# Side-chain changes in a minibinder for a DUF2007 domain

The target is a DUF2007 domain-containing protein from Bacillaceae, and its sequence here may represent a single domain.

Target sequence: MERVQAYFINEDDAENVKAKLQKLNVKDLMVERVPEDEHRSIFEMLGDFFINNENDRDMNHLPHVLEFHVSEEDTPRAFAIIKENSGHIHTKKE

The binder is a helical miniprotein of 78 residues.

Starting sequence: SNEAKEIKKEYKKMGKKMVARLKKLLEGKISKEEREELKKALEEYVKEVEENPKDAKKILKTFMTYLIAFYLDVKEEN

A model of the two together, with the target as the first chain:
Amino acid sequence: MERVQAYFINEDDAENVKAKLQKLNVKDLMVERVPEDEHRSIFEMLGDFFINNENDRDMNHLPHVLEFHVSEEDTPRAFAIIKENSGHIHTKKE
Amino acid sequence: SNEAKEIKKEYKKMGKKMVARLKKLLEGKISKEEREELKKALEEYVKEVEENPKDAKKILKTFMTYLIAFYLDVKEEN
């Protein structure tokens, strides 16, 4: 199984993807909010772009991370779901 | 069309502003390699907007998500 980590700009996008991923062969599926001490500065940086967008709300712009393990067979479908919902697949180099 | 030209102009400006603000937020904390990565990512974003103005809103949202991940990686390093 392949470990996947993806970032989303808000909770709604992360939860939408989580719901869609439950139809796949996944394990350890979790969505967590990025801790406030890590995202306050990025939220402030993005503020003008949120305010100028009619559909944006301050409370909906809390970055979230989605983590799961998925079979190699389902990985392409999982990636497509993440990308379709404006997620960023994070690849750590070690 | 005139509308496509305005969308390209607006969304390129927004992307450039976001990167400029992110650089300021991370001043003194990003490596030369990370600064170059950010420059290339902005260039790719601008190209995507230019080639696909009808998808500009989605392209912007994806770029914002990338910038969040970039920021979090830098914080983890420091």
């Amino acid at each position: 199984m392949e470990r996947v980590q993806a970032y989303f700009i808000n909770e709604d996008d992360a939860e939408n993807v989580k719901a869609k991923l439950q139809k796949l062969n996944v394990k350890d599926l979790m969505v967590e909010r990025v801790p406030e001490d890590e995202h306050r500065s990025i939220f402030e940086m993005l503020g003008d772009f949120f305010i100028n967008n009619e559909n944006d709300r301050d409370m909906n712009h809390l970055p979230h991370v989605l983590e799961f393990h998925v079979s190699e067979e389902d990985t392409p479908r999982a990636f497509a779901i993440i990308k379709e919902n404006s997620g960023h697949i994070h690849t750590k180099k070690e | 069309s005139n509308e496509a030209k305005e969308i390209k102009k607006e969304y390129k400006k927004m992307g450039k502003k976001m990167v400029a603000r992110l650089k300021k937020l991370l001043e003194g904390k990003i490596s030369k390699e990370e600064r170059e990565e950010l420059k290339k990512a902005l260039e790719e974003y601008v190209k995507e907007v230019e080639e696909n103005p009808k998808d500009a809103k989605k392209i912007l949202k994806t770029f914002m998500t990338y910038l969040i991940a970039f920021y979090l990686d830098v914080k983890e390093e420091n």

The site on the target includes a strand bearing Tyr7 and Phe8, the adjoining loop residue Ile9, a helical stretch bearing Ile42, Met45, Leu46 and Phe49, and a polar loop running from Ser86 to Lys93. All structures are computed, so every effect on binding is a prediction rather than a measurement. Each variant is made from, and compared with, the best design so far. Residues belong to the binder unless identified as the target's.

## L22I and K75F

With L22I in helix 1 and K75F in helix 3, predicted affinity is about the same. The starting design has no reliable docking position, so there are no earlier contacts to compare. In the variant, Ile22 lies against target Met45 and Phe75 against target His39. These plausible pairings bring no clear benefit, and neither change is kept.

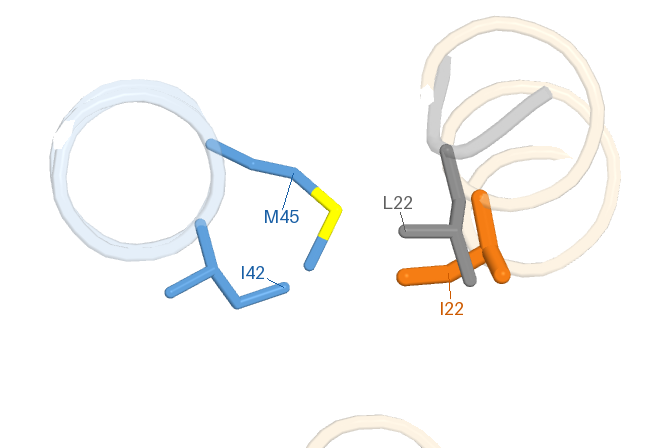
L22I near target Ile42 and Met45, with the old side chain in gray, the new one in orange and target residues in blue. The close-ups each come from a single predicted structure, whose polar contacts are dashed; some don't hold up in repeat predictions, and the text doesn't count them.

## K57D and I59K

Predicted binding is stronger with K57D and I59K, both in helix 3. Neither new side chain touches the target consistently, so contacts do not explain the gain. An indirect effect on the helix or its placement is possible. Both changes carry forward into the new best design so far.

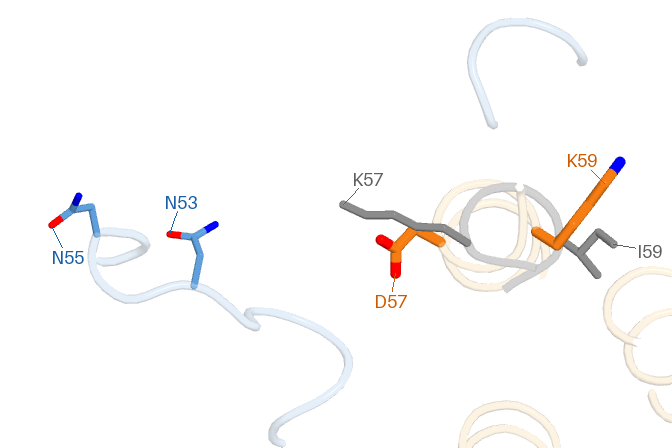
K57D and I59K, with target Asn53 and Asn55.

## K54E and D57K

Combining K54E, in a loop, with the reversal D57K lowers predicted affinity. Neither position has a lasting target contact before or after. Elsewhere, Arg21 reaches target Asp48, but Met18 leaves target Leu46, Leu67 leaves target Met45, and Tyr71 loses its hydrogen bond to target Glu38. These losses may account for the decline, and the variant is set aside.

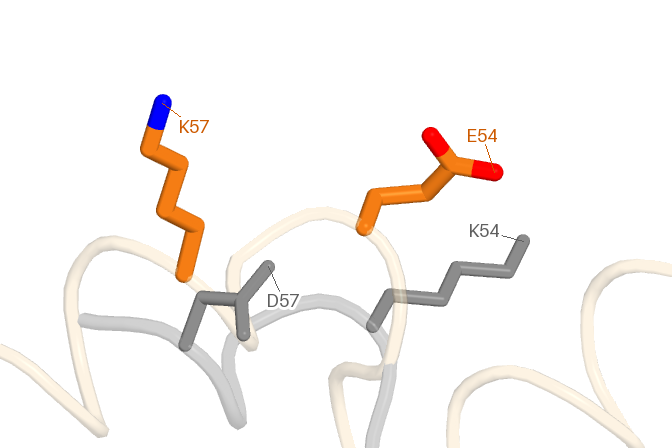
D57K and K54E, with no target residue close enough to be drawn.

## D57K and T65A

Predicted affinity is much higher when D57K accompanies T65A in helix 3. Position 57 still makes no consistent contact. Thr65 lies against target Tyr7, Phe8 and Ile9, whereas the smaller Ala65 meets only the first two. Ala69 also gains contact with target His90 as Asp73 stops leaning on it.

Alanine favors helices and may let this one sit more comfortably against the target strand. That makes T65A the likelier contributor, although it is not tested alone. This variant becomes the best design so far, retaining Lys59 and Ala65 with Lys57 restored.

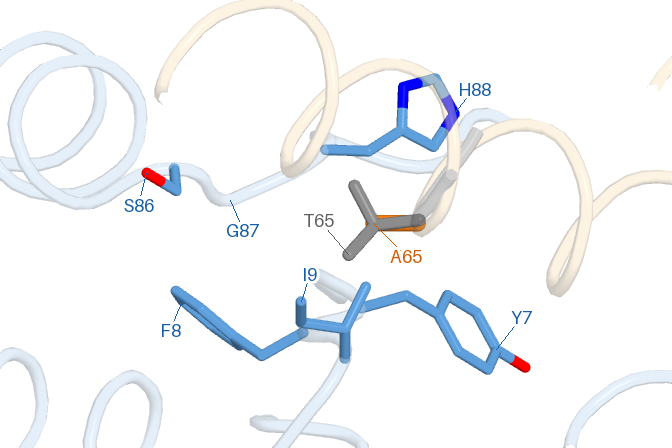
T65A among target Tyr7, Phe8, Ile9, Ser86, Gly87 and His88.

## M18I and L67Y

M18I in helix 1 and L67Y in helix 3 give weaker predicted binding. Met18 touches target Phe49, a contact that the shorter, branched Ile18 does not hold. Tyr67 reaches target Ile42 and Met45, where Leu67 has no regular partner, but Leu22 loses that same methionine and Leu72 loses target Val34. The new ring may displace useful packing, and the pair is not kept.

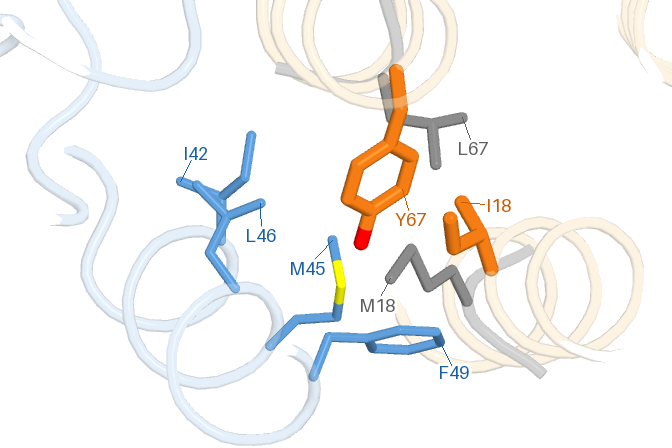
L67Y and M18I beside target Ile42, Met45, Leu46 and Phe49.

## M64K and A65L

Predicted binding is much weaker with M64K and A65L, neighbors in helix 3. Lys64 keeps the methionine's contact with target Leu46, adds target Ile51 and hydrogen-bonds to the backbone of target Phe49. Leu65 extends beyond the alanine's partners to target Ile9 and His88. However, Lys58 loses its hydrogen bond to the backbone of target Glu84, and Thr62 leaves target Ser86. Extra bulk, or charge among nonpolar groups, may unsettle the helix. Both changes are dropped.

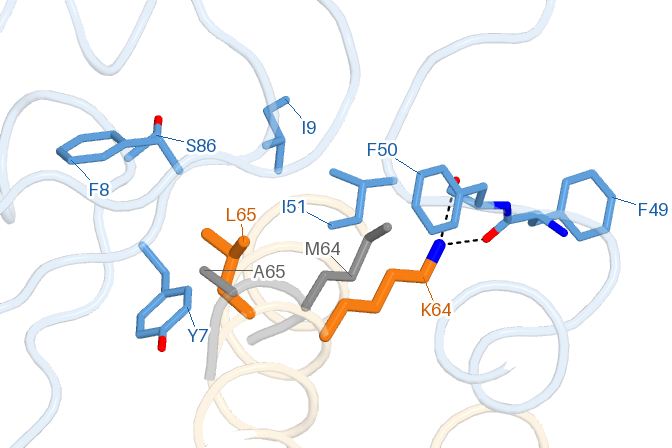
A65L and M64K, with target Tyr7, Phe8, Ile9, Phe49, Phe50, Ile51 and Ser86.

## A69K and L72P

The helix 3 changes A69K and L72P lower predicted affinity sharply. Lys69 retains target His90 but loses the alanine's contact with target Tyr7. Pro72 meets target His39 in place of the leucine's partners, target Tyr7 and Val34. The binder shifts, and the hydrogen bond from Asp73 to target His90 disappears. Proline disrupts helical hydrogen bonding and lysine needs more room than alanine, so either could be responsible. Neither is kept.

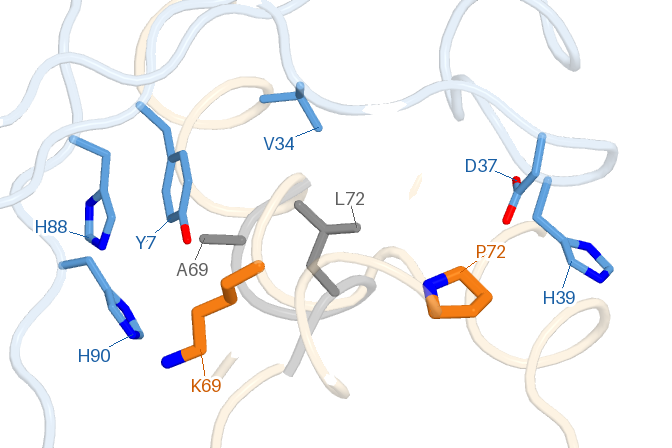
A69K and L72P, with target Tyr7, Val34, Asp37, His39, His88 and His90.

## M18Y and M64A

M18Y with M64A leaves predicted affinity essentially unchanged. Like methionine, Tyr18 touches target Phe49, and it adds contact with target Leu46 and a hydrogen bond to the backbone of target Phe49. Ala64 still reaches target Leu46. A long side chain at 64 thus appears dispensable, at least alongside Tyr18. The best design so far stands.

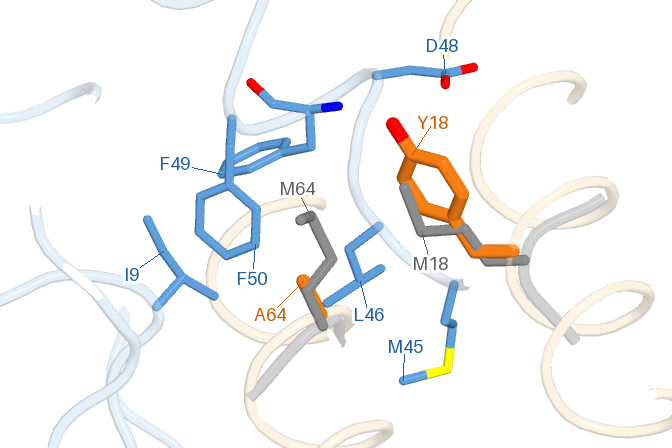
M18Y and M64A near target Ile9, Met45, Leu46, Asp48, Phe49 and Phe50.

## A65L and Y66S

Pairing A65L with Y66S in helix 3 makes predicted binding far weaker. Leu65 again adds target Ile9 and His88, and Ser66 keeps the tyrosine's contact with that histidine. Lys58 again loses its backbone hydrogen bond, while Lys61 loses target Ser86 and its salt bridge to target Asp13. The repeated disturbance suggests that leucine is too large here, though removing the tyrosine ring may also matter. The pair is discarded.

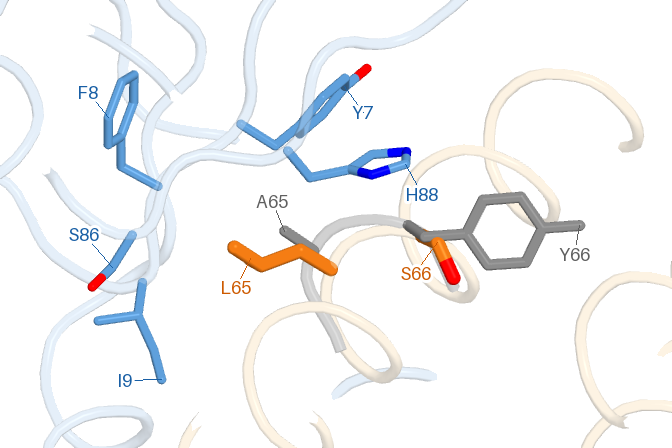
A65L and Y66S beside target Tyr7, Phe8, Ile9, Ser86 and His88.

## M18Y and A65G

Predicted binding is about as strong as before with M18Y and A65G. Tyr18 repeats its earlier contacts and also hydrogen-bonds to target Asp48. Gly65 only grazes target Tyr7, Ile9 and His88, giving up the alanine's firmer packing. Smallness may matter more than contact at 65, although the tyrosine could be masking a cost. Neither change carries forward.

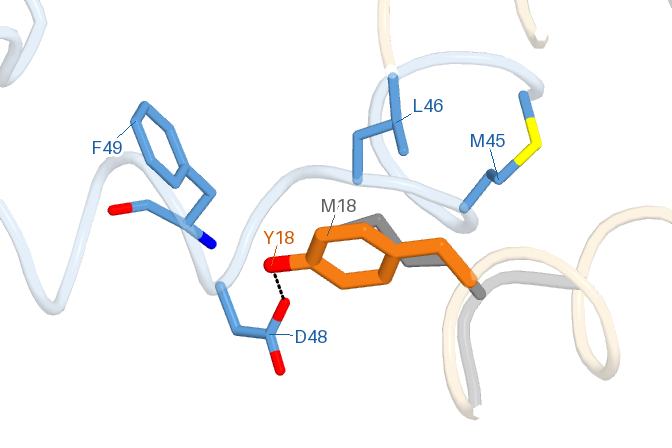
M18Y beside target Met45, Leu46, Asp48 and Phe49.

## M14H and K58L

M14H in helix 1 and K58L in helix 3 have little effect on predicted affinity. His14 takes over the methionine's contact with target Phe49. Leu58 cannot make the lysine's hydrogen bond to the backbone of target Glu84 and rests against target Ser86 instead. That bond therefore seems replaceable, and its loss alone is unlikely to explain the Leu65 results. The variant is not adopted.

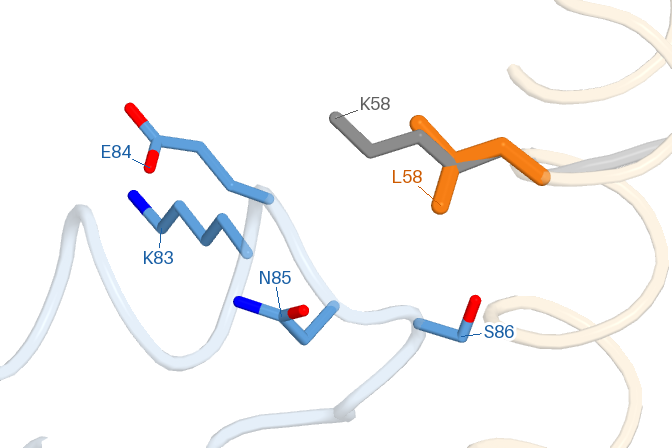
K58L near target Lys83, Glu84, Asn85 and Ser86.

## L22V and A65F

With L22V and A65F, predicted affinity falls steeply. No dependable complex emerges, so nothing can be said of what replaces Leu22 against target Met45 or Ala65 against target Tyr7 and Phe8. An aromatic ring plausibly overfills the space at 65, and the shorter valine may add to the loss. Both are dropped.

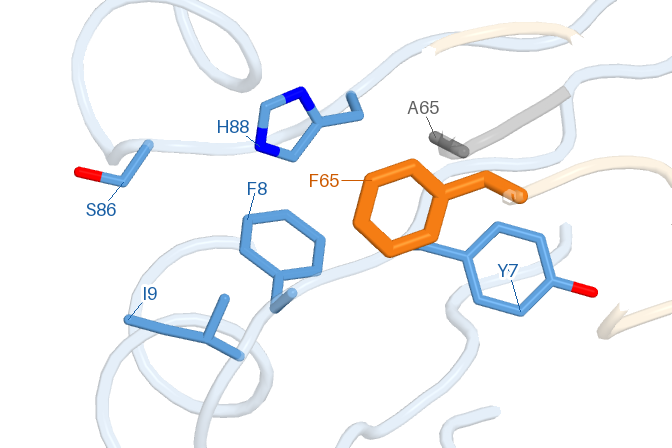
A65F with target Tyr7, Phe8, Ile9, Ser86 and His88.

## M64E and I68N

Predicted binding is far weaker for M64E and I68N, a turn apart in helix 3. Originally, Met64 touches target Leu46, and Ile68 sits among target Ile9, Ile42 and Pro63. The variant has no reliable placement. Burying a carboxylate and an amide against this nonpolar surface would probably cost favorable interactions with water. The pair is not kept.

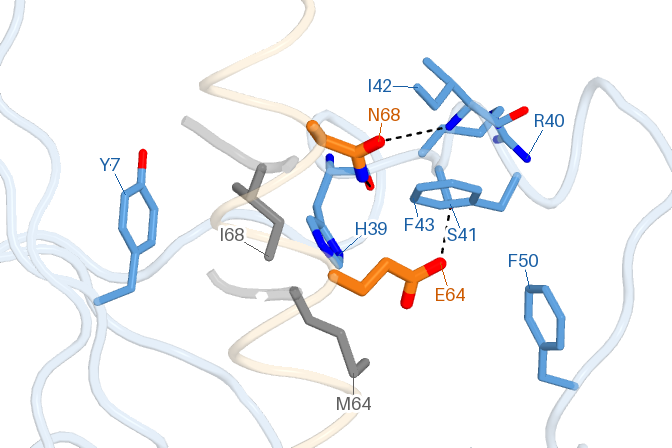
I68N and M64E, with target Tyr7, His39, Arg40, Ser41, Ile42, Phe43 and Phe50.

## K61I and L67Y

K61I and L67Y, both in helix 3, give much lower predicted affinity. Lys61 lays its chain against target Ile9 and Ser86 and pairs its charge with target Asp13, whereas Leu67 has no consistent partner. The variant's docking is uncertain. Isoleucine cannot form the salt bridge, but Tyr67 also appears in an earlier weaker variant, so the cause is unresolved. Neither is retained.

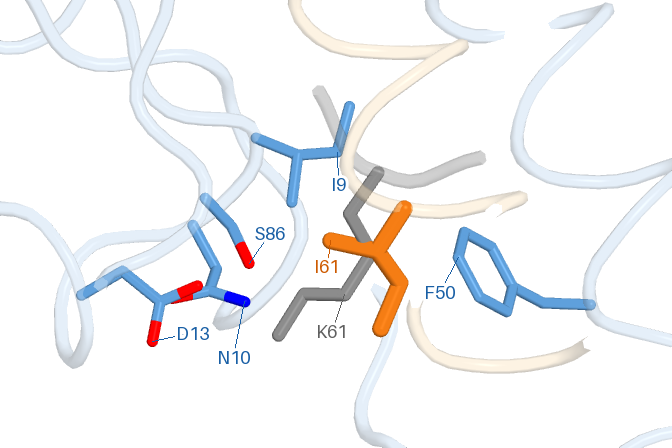
K61I near target Ile9, Asn10, Asp13, Phe50 and Ser86.

## E3L and A65V

Predicted affinity is much lower with E3L in helix 1 and A65V. Position 3 has no lasting target contact in either form. Val65 adds target Ile9 and His88 to the alanine's partners, while Ala69 loses target His90. Valine branches close to the backbone, as threonine does, and may hold the helix away from the target. The variant is set aside.

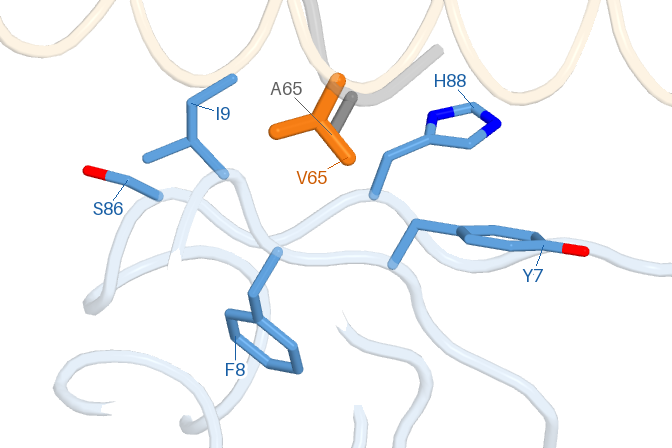
A65V among target Tyr7, Phe8, Ile9, Ser86 and His88.

## I68A and Y71R

The helix 3 pair I68A and Y71R weakens predicted binding. Ala68 keeps target Ile42 but loses the isoleucine's reach to target Ile9 and Pro63. Arg71 hydrogen-bonds to target Ser41, replacing the tyrosine's bond to target Glu38 and its contact with target Ile42. Thinner hydrophobic packing is a reasonable explanation, and both changes are dropped.

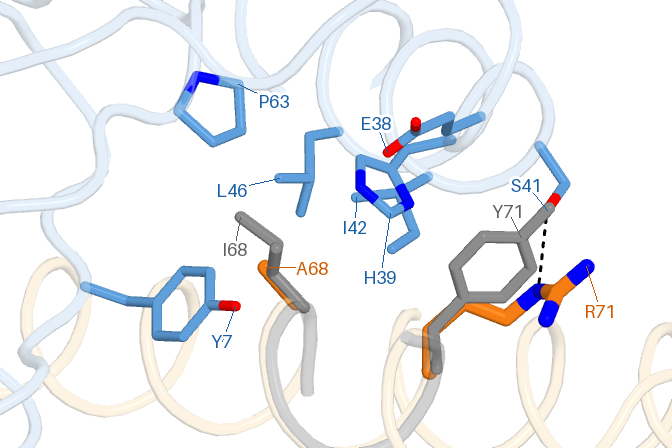
Y71R and I68A, with target Tyr7, Glu38, His39, Ser41, Ile42, Leu46 and Pro63.

## K17R and A65V

When K17R in helix 1 accompanies A65V, predicted binding is far weaker. Arg17 reaches target Phe49, which the lysine does not. Val65 makes the same added contacts as before, and Ala69 again leaves target His90. Lys61 also loses target Ile9, and Leu72 loses target Val34. Two large declines with different companion changes point to valine as the likely cause. The pair is discarded.

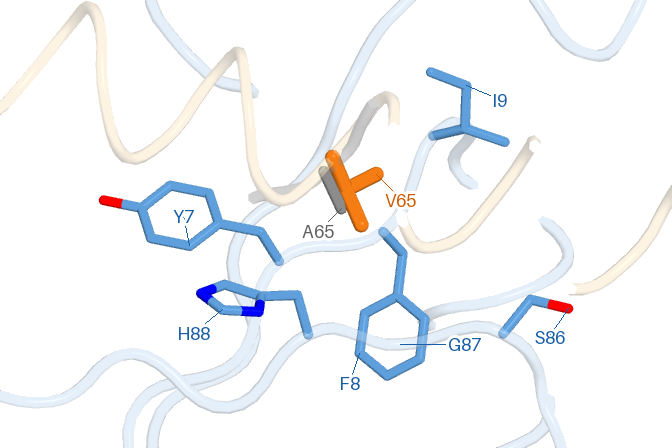
A65V with target Tyr7, Phe8, Ile9, Ser86, Gly87 and His88.

## Y71N and L72Q

Y71N and L72Q, late in helix 3, leave predicted affinity roughly level. Asn71 gives up the tyrosine's contacts with target Glu38 and Ile42, while Gln72 preserves the leucine's contacts with target Tyr7 and Val34. This region appears to tolerate polar groups, which suggests that the cost of the earlier I68A and Y71R pair comes from Ala68, or from arginine specifically. The best design so far is unchanged.

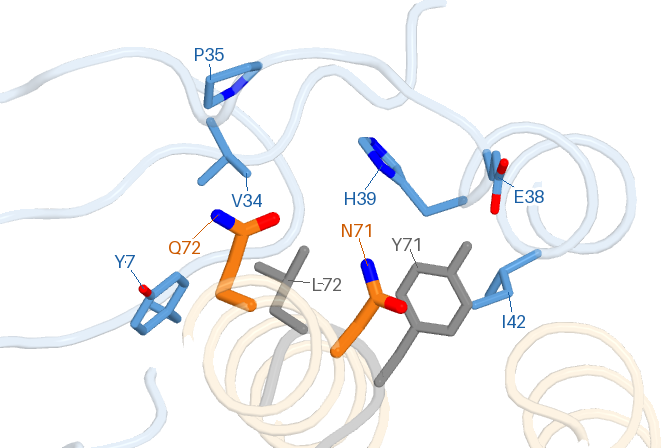
L72Q and Y71N near target Tyr7, Val34, Pro35, Glu38, His39 and Ile42.

## E37T and K75E

Predicted binding changes little with E37T in helix 2 and K75E in helix 3. Thr37 loses the glutamate's salt bridge to target Lys93, and Glu75 loses the lysine's slight contact with target Glu38. Water may compete with these peripheral interactions and limit their value. Neither change is kept.

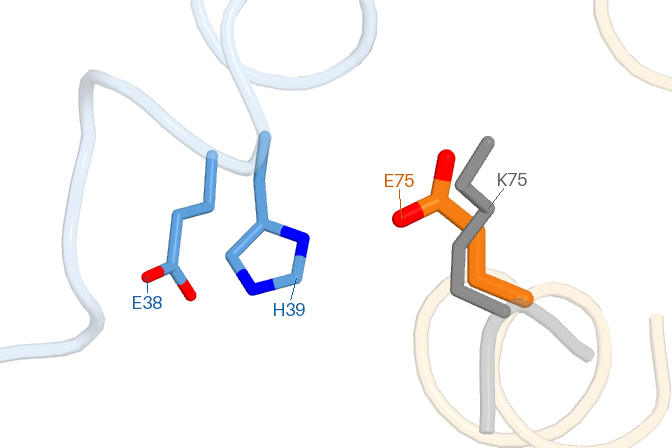
K75E near target Glu38 and His39.

## The resulting design

The best design overall differs from the start only by I59K and T65A. Its predicted affinity is much higher, and its interface is modeled with confidence.

Final sequence: SNEAKEIKKEYKKMGKKMVARLKKLLEGKISKEEREELKKALEEYVKEVEENPKDAKKKLKTFMAYLIAFYLDVKEEN

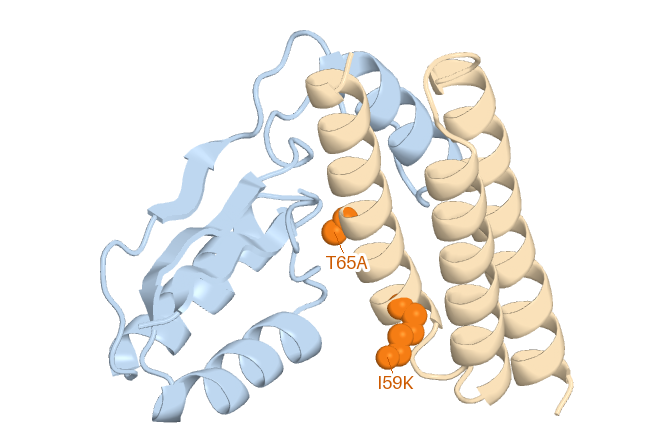
The final complex, with the target in pale blue, the binder in pale orange and side chains that differ from the start as orange spheres.

## What the target wants from a binder

The predictions favor a closely seated helix 3 with a very small residue at 65, facing target Tyr7 and Phe8. Alanine suits this position, and glycine is tolerated alongside Tyr18. Every variant with valine, leucine or phenylalanine there has much weaker predicted binding, even when it adds contacts.

The other preferences are less certain because they rest on paired changes. The models favor a substantial hydrophobic residue at 68 for target Ile9, Ile42 and Pro63, an uncharged one at 64 for target Leu46, alanine at 69, and lysine at 61 for target Asp13. Helix 1 covers the target's nonpolar helical face, with Leu22 against target Met45 and methionine or tyrosine at 18 against target Phe49.

Positions 14, 37, 58, 71, 72 and 75 accept some substitutions with little predicted effect. The predictions argue against bulk or branching at 65, polar groups at 64 and 68, tyrosine at 67, and proline within helix 3.